The target was a polymer-forming cytoskeletal protein from Bacteroidota.

Target sequence: MFGSKKTETVTTTPTKTTSSNGTSSALNSIVHGTKIDGKIHCEHDVRIDGTLKGSLTCDSKVIIGPTGLVDGDIECENAVIEGHFTGILTVRDSLQVKESANIKGDINTDKLVVHSGAVFNVSCLMKNEMITEKSSNGIYQEVE

Starting binder sequence: GGPIEVELPFKSKKEIEGAKEIYEKLKEKFKDSKIELEPEPYKDEFIIIAYIYESELFNEFIKEFNKLEKEMQEKLAQ

Predicted starting complex, target first:
Amino acid sequence: MFGSKKTETVTTTPTKTTSSNGTSSALNSIVHGTKIDGKIHCEHDVRIDGTLKGSLTCDSKVIIGPTGLVDGDIECENAVIEGHFTGILTVRDSLQVKESANIKGDINTDKLVVHSGAVFNVSCLMKNEMITEKSSNGIYQEVE
Amino acid sequence: GGPIEVELPFKSKKEIEGAKEIYEKLKEKFKDSKIELEPEPYKDEFIIIAYIYESELFNEFIKEFNKLEKEMQEKLAQ
Repeated sequence: MFGSKKTETVTTTPTKTTSSNGTSSALNSIVHGTKIDGKIHCEHDVRIDGTLKGSLTCDSKVIIGPTGLVDGDIECENAVIEGHFTGILTVRDSLQVKESANIKGDINTDKLVVHSGAVFNVSCLMKNEMITEKSSNGIYQEVE
Repeated sequence: GGPIEVELPFKSKKEIEGAKEIYEKLKEKFKDSKIELEPEPYKDEFIIIAYIYESELFNEFIKEFNKLEKEMQEKLAQ
């Protein structure tokens, strides 16, 4: 049933790394059809065209493409949303919501740009205001 | 820790009159907020820019904007 071949040695052929020749592997890309349930941490830009359930922390830019779907928490420096997001979105600098986007949940950002046509049902979580209001209510430092 | 800068660009000539109406209604309702309407020279675009310092005010602002934009879109569809 199973023929045996004596092709013993595969001499190392690590040239695959060089023959990829310009297909960038430095880009963090989650392509359409990929599903991730869990936590991701990236230091570089991330593009999401697939599905992520869980959390993403990125030191740079997050792009959710038109086919992308994220349910959970994102923390990043800048974001561009063209697809679907539900959950908590913390963007330290600029959040751009494109015409095709659908966002639901809570956001915190310094700058918000919302293009006409986008669907967004969001509330803001301003860290400084939230902390101040809880202190004013007398439930001081045991706030979770 | 400063305010959230909210920018609401309107990129269509059909939306220009609606954008002006939305601006006037937002400015009237949110008198304590700095709200500006900036025309983009050489582009048929208008941008409403609002500076929001409080979470409750942001939530009310977004709710009102969503309502007004929906009304504008319904008028344009007629």

All structures and binding effects described here, however plausible, were computed rather than measured.

## Candidate 1: E54V/F58V

With E54V/F58V, predicted binding went down relative to the starting binder, which remained the working design. In the binder's second helix, F58 had rested against target I107, L112, V122, S123 and C124, whereas the smaller valine reached only L125. The loop change at 54 removed a marginal contact with target M126. The binder shifted, and its N59 and N66 lost their hydrogen bonds to the backbone of target C124 and F120. An underfilled hydrophobic patch was a plausible cause, although the two changes were not separated.

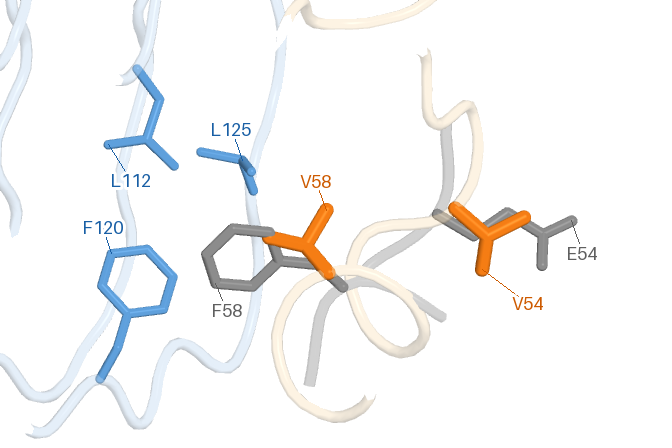
F58V and E54V near target L112, F120 and L125, with the old binder overlaid on the new pose, old side chains in gray, new ones in orange and target residues in blue. These views use one predicted model apiece and draw its polar contacts as dashes; the discussion ignores those that don't recur across predictions.

## Candidate 2: I4K

The change I4K was predicted to destabilize binding. In the binder's first strand, I4 had lain against target C124 and M126. Lysine instead formed hydrogen bonds to target N108 and the backbone of T109, while binder V6 and F58 lost some of their packing. The new polar contacts apparently did not compensate for the nonpolar ones given up.

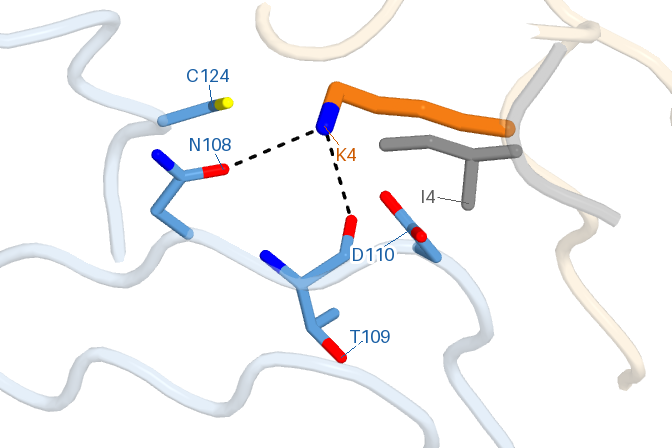
I4K with target N108, T109, D110 and C124, the old binder overlaid on the new pose.

## Candidate 3: E15R/I62V

With E15R/I62V, the binder was expected to bind far less tightly. E15, in its first helix, had formed a hydrogen bond to target S116, and I62, in its second, had touched target F120. The candidate reversed a charge and shortened a hydrophobic side chain, but it could not be placed reliably on the target, so neither effect could be traced.

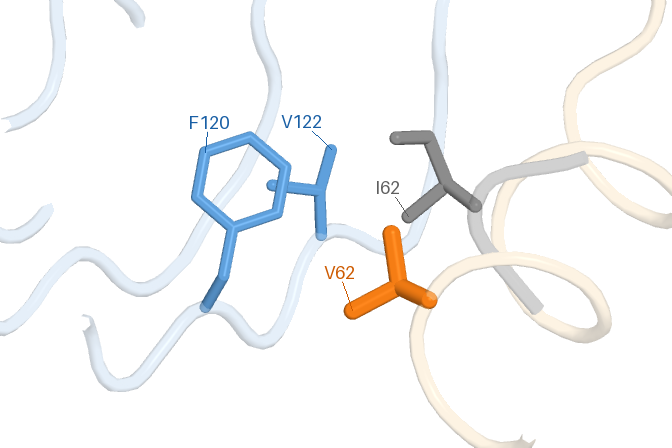
I62V beside target F120 and V122.

## Candidate 4: N59F

Variant N59F behaved in the predictions as a severely compromised binder. N59, in the second helix, had touched target S123 and formed a hydrogen bond to the backbone of C124. Phenylalanine spread across target V122 to L125 but could not supply that bond. The binder moved, and its F58 was drawn away from target I107, V122 and S123. This position seemed better served by a small polar partner for the target backbone than by added hydrophobic bulk.

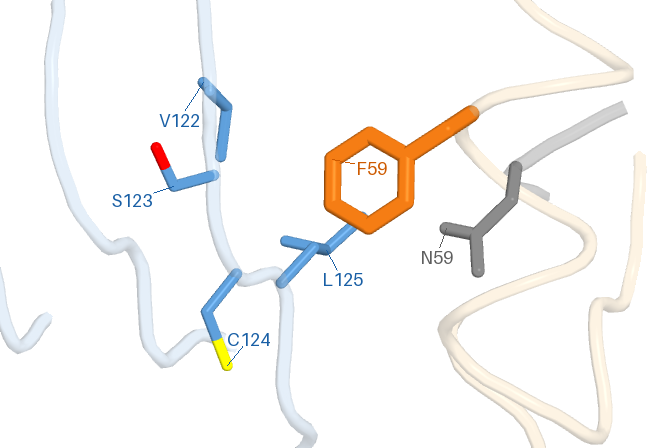
N59F against target V122, S123, C124 and L125.

## Candidate 5: E54A/F58W

Under E54A/F58W, modelled binding fell sharply. Alanine at binder position 54 made no lasting target contact. Tryptophan at 58 retained target L112 and reached L125, but lost the rest of the patch that phenylalanine had covered. Although binder E5 gained a salt bridge to target K111, the strand residues I4, V6 and L8 all lost packing. The larger ring may have crowded the neighbouring strand, but its effect was not isolated.

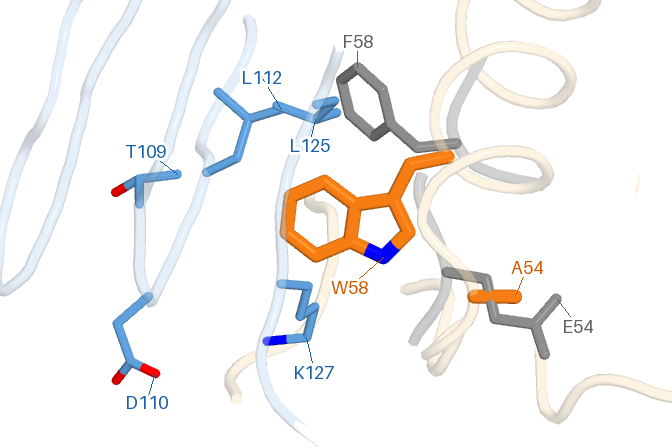
F58W and E54A with target T109, D110, L112, L125 and K127, the old binder overlaid on the new pose.

## Candidate 6: D44N

For D44N, the computed verdict was that binding was stabilized, and this candidate became the working design. The change removed a negative charge from a binder loop, where neither aspartate nor asparagine made sustained contact with the target. The pose shifted, but the contacts did not explain the gain.

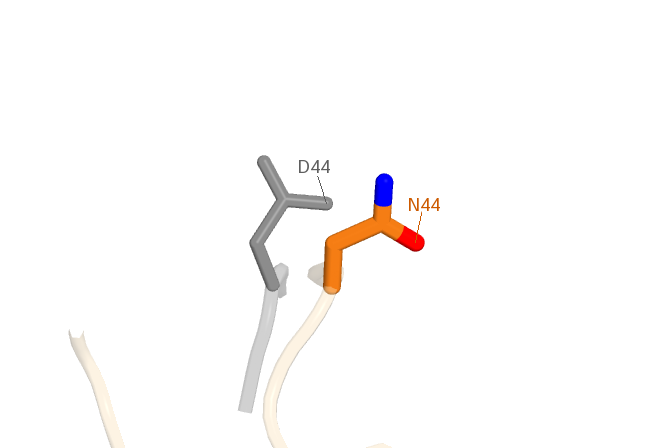
D44N, with the old binder overlaid on the new pose and no target residue close enough to be drawn.

## Candidate 7: E5W/E15R

Carrying E5W/E15R, the binder was expected to bind much less tightly than the working design. Tryptophan preserved the backbone hydrogen bonds from binder position 5 to target D110 and L112, as well as the contact with K111, though it removed a negative charge near that lysine. R15 formed a hydrogen bond to target S116, which E15 had only grazed in the working design. The pose moved, yet the contacts offered no clear reason for the loss. E15R had now appeared in two poor candidates, which cast suspicion on it without isolating it.

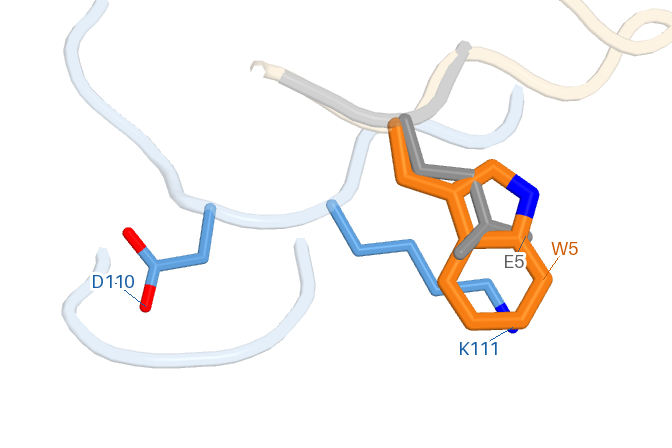
E5W beside target D110 and K111, the old binder overlaid on the new pose.

## Candidate 8: E56K/F65R

Variant E56K/F65R emerged as an improved binder in the predictions, and both changes were carried forward. Neither original residue, both in the second helix, had engaged the target consistently, and K56 did not either. R65, however, formed hydrogen bonds to the backbone of target H115 and A118. Arginine's length and multiple donors suit it to reaching backbone carbonyls around a loop. The pose also adjusted, bringing binder S55 into a hydrogen bond with the backbone of target M126, and binder E69 against target S116. R65 was the likelier contributor, although it was not tested alone.

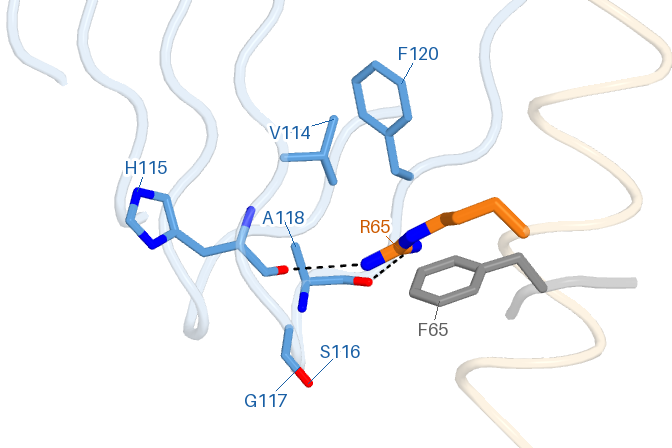
F65R beside the target segment from V114 to A118, together with F120.

## Candidate 9: L8P/F10I

With L8P/F10I, predicted binding dropped steeply, and no dependable model of the complex emerged. In the binder's first strand, L8 had lightly contacted target V114, and F10 had lain against target S116. Proline lacks an amide hydrogen and restricts the backbone, so it may have distorted the strand that paired with the target. Loss of the aromatic ring at 10 could also have contributed.

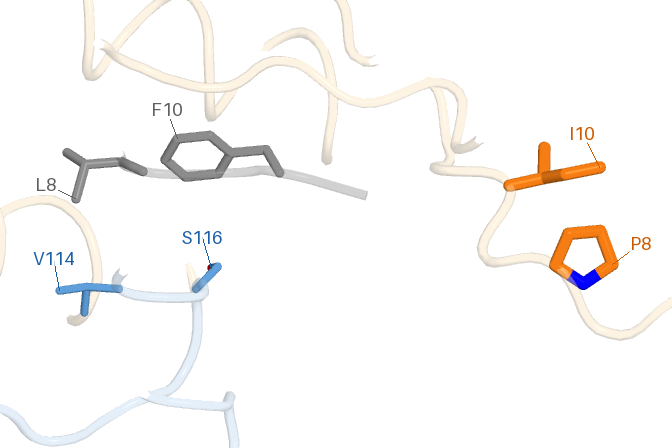
L8P and F10I near target V114 and S116, the variant overlaid on the earlier design's pose.

## Candidate 10: E7D/F58R/I62R/E69D

The combination E7D/F58R/I62R/E69D was predicted to be strongly destabilizing for binding, and its position on the target was uncertain. Binder E7 had paired with the backbone of target L112 and V114 and formed a salt bridge to K111, while binder E69 had bonded to target S116 and G117. Both were shortened. At the same time, arginines replaced F58 and I62, which had covered hydrophobic target residues including L112 and F120. Burying charge there was probably costly, but no single change could be blamed.

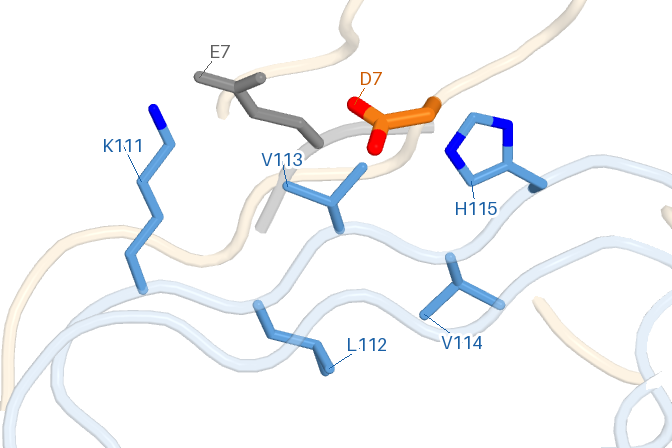
E7D beside target K111 to H115, the variant overlaid on the earlier design's pose.

## Candidate 11: F58Y

With F58Y alone, far weaker binding was expected, and the complex could not be modelled with any assurance. Binder F58 had been seated among target I107, L112, V122 and C124. Tyrosine added only a hydroxyl group, which suggested that this largely nonpolar site lacked either the room or a hydrogen-bonding partner for it.

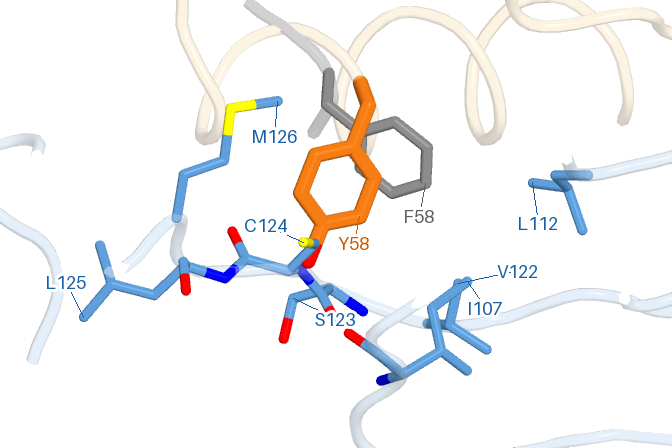
F58Y among target I107, L112 and V122 to M126, the variant overlaid on the earlier design's pose.

## Candidate 12: I62V

Variant I62V was computed to be roughly equivalent to the working design and was not adopted. Valine maintained the contact with target F120, so the extra carbon of isoleucine appeared dispensable. This pointed toward E15R as the source of the loss in candidate 3, although the working design had changed in between.

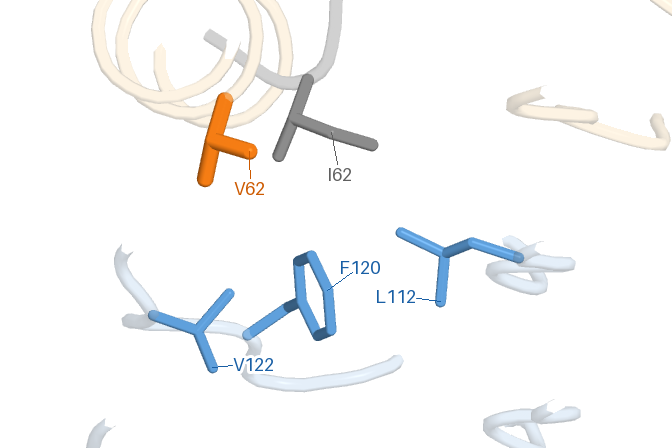
I62V with target L112, F120 and V122.

## Candidate 13: E69D

With E69D, modelled binding went up, and the change entered the working design. Like glutamate, aspartate at this second-helix position touched target S116 and formed hydrogen bonds to it and to the backbone of G117. Binder Q73 additionally came to rest against G117. The shorter side chain may have let the helix sit closer to the target loop while preserving its polar contacts. E69D was therefore unlikely to have caused the loss in candidate 10.

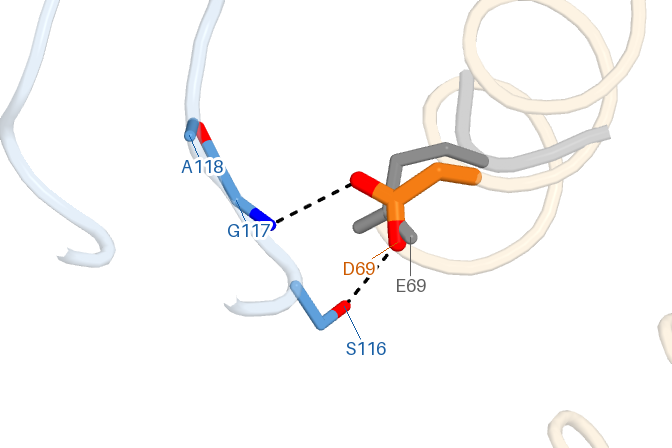
E69D beside target S116, G117 and A118.

## Candidate 14: N66S/Q73N

The pair N66S/Q73N was predicted to be destabilizing for binding. Both shorter side chains in the second helix kept their hydrogen bonds, S66 to the backbone of target F120 and N73 to target S116. However, N73 no longer lay against target G117, and binder S55 lost its bond to the backbone of target C124. Shortening these two residues together thus seemed to loosen the fit of the helix.

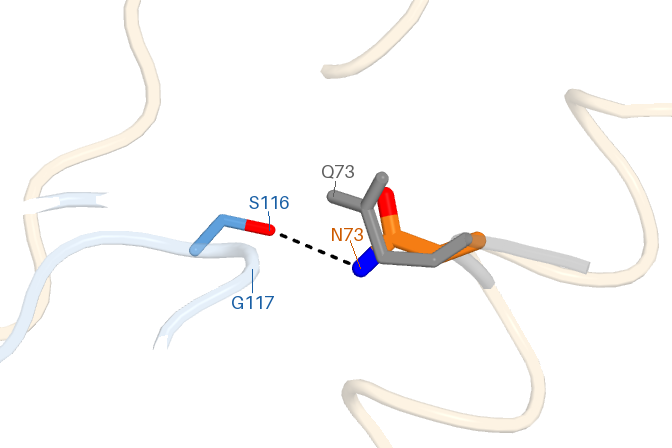
Q73N near target S116 and G117.

## Candidate 15: L8F

With L8F, the binder was expected to bind less tightly. Phenylalanine in the first strand made fuller contact with target V114 than leucine had, and binder I52 gained contact with target M126. Binder R65, however, now lay against V114 and lost its hydrogen bond to the backbone of target A118. The added bulk may have disturbed the arginine, trading a useful polar interaction for packing.

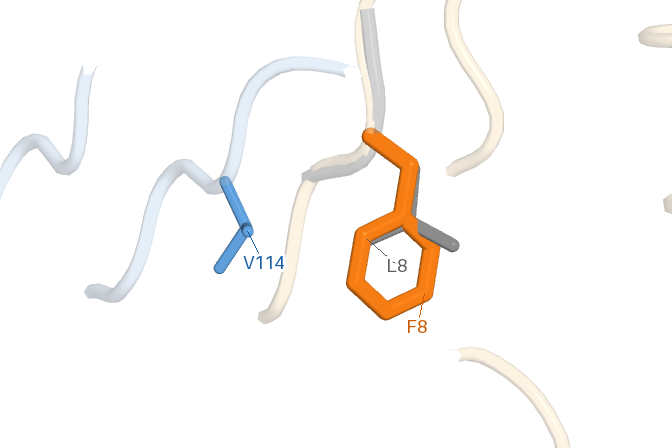
L8F beside target V114, the old binder overlaid on the new pose.

## Candidate 16: I4V/F10L/E54Y/S55D

Variant I4V/F10L/E54Y/S55D was modelled as a greatly compromised binder. S55, in the second helix, had formed hydrogen bonds to target E129 and the backbone of C124 and M126. Aspartate touched C124 and M126 but made none of those bonds, and it placed a negative charge near E129. In the binder's strand, V4 only brushed the target and L10 lost the contact with target S116, while Y54 in the loop remained peripheral. Losing the serine's network was a likely cause, though the accompanying changes prevented firm attribution.

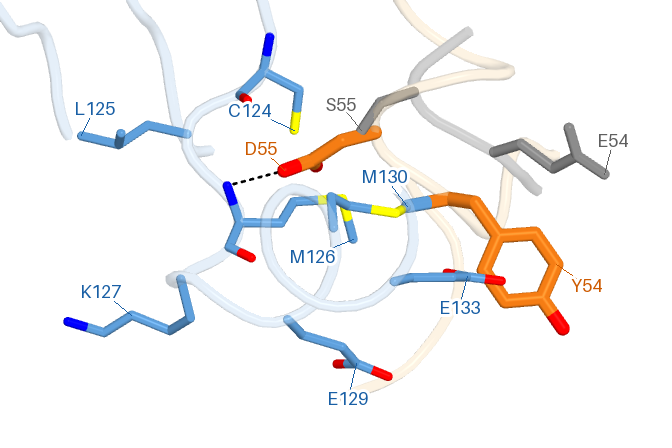
S55D and E54Y with target C124 to K127, E129, M130 and E133.

## Candidate 17: P9V/E54S/L57D/F58M

Under P9V/E54S/L57D/F58M, predicted binding rose, and all four changes were carried forward. Binder P9 had rested against target V113 and H115. Valine kept the H115 contact and formed backbone hydrogen bonds with target V114 and S116, extending the strand pairing, as its free amide and preference for strands would allow. M58 touched only target C124, but binder I62 gained contact with target V122, and binder E5 formed a salt bridge to target K111. S54 remained marginal, and D57 had no lasting contact. The longer pairing was an attractive explanation, although P9V was never tested alone.

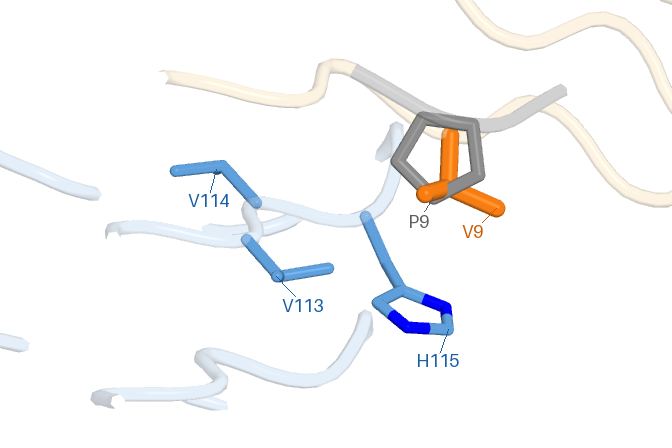
P9V alongside target V113, V114 and H115.

## Candidate 18: N44D/D57L

The double reversion N44D/D57L was predicted to be about neutral for binding, and the working design kept N44 and D57. Neither binder position engaged the target before or after. Unless the two effects cancelled, L57D had contributed little to the preceding gain, and the earlier benefit of D44N had depended on its context.

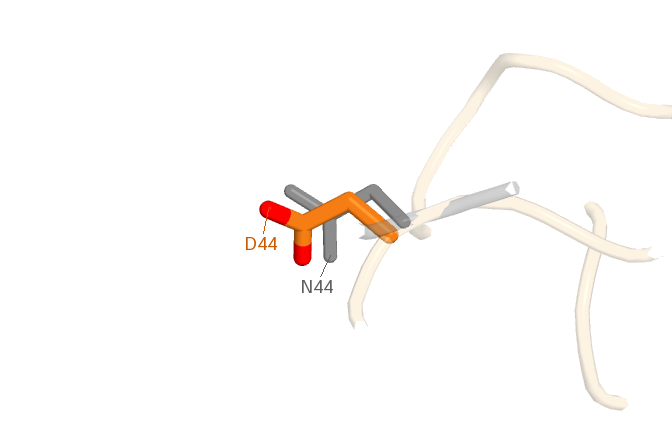
N44D, with no target residue near enough to be drawn.

## Candidate 19: Q73R

With Q73R, the binder was expected to bind about as tightly, so glutamine was retained. Arginine in the second helix reproduced both the hydrogen bond to target S116 and the contact with G117. Either long polar side chain seemed adequate, and the added charge brought no evident advantage.

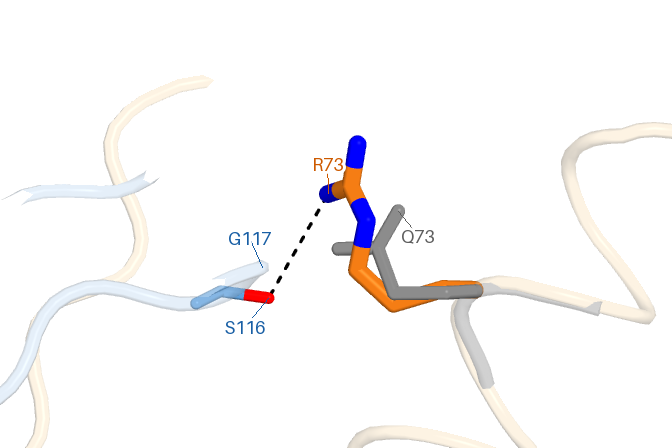
Q73R beside target S116 and G117.

## The final design and the target's preferences

The best design was candidate 17, which carried P9V/D44N/E54S/E56K/L57D/F58M/F65R/E69D. It was predicted to bind far better than the starting binder, and its interface was modelled with confidence.

Final binder sequence: GGPIEVELVFKSKKEIEGAKEIYEKLKEKFKDSKIELEPEPYKNEFIIIAYIYSSKDMNEFIKERNKLDKEMQEKLAQ

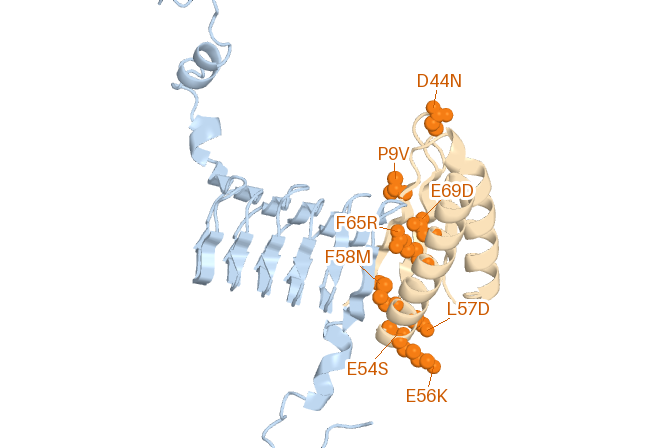
The whole final complex, with the target in pale blue, the binder in pale orange and the side chains that differ from the start as orange spheres.

The predictions favored a binder strand paired with the target backbone from D110 to S116, through binder positions 5, 7 and 9. The best design had glutamates at 5 and 7 to meet target K111, valine at 9, and hydrophobic residues at 4 and 6 against target M126 and L112. Lysine at 4 and phenylalanine at 8 were disfavored, as was a candidate with proline at 8.

Along the second helix, the predictions favored nonpolar side chains of suitable size in the centre: phenylalanine or, in the final context, methionine at 58, and isoleucine or valine at 62 against target F120. Tyrosine at 58 was strongly disfavored, and valine, tryptophan and arginine there appeared only in poorer candidates.

Around that centre, the predictions favored polar side chains able to bond to exposed target backbone: binder S55 and N59 near target C124 and M126, binder N66 at target F120, and binder R65 and D69 around target H115 to A118, supported by glutamine or arginine at 73. Candidates with phenylalanine at 59, aspartate at 55 or arginine at 15 all fared much worse, although only the first of these changes was isolated. Overall, the predictions favored preserving backbone hydrogen bonds over adding hydrophobic bulk.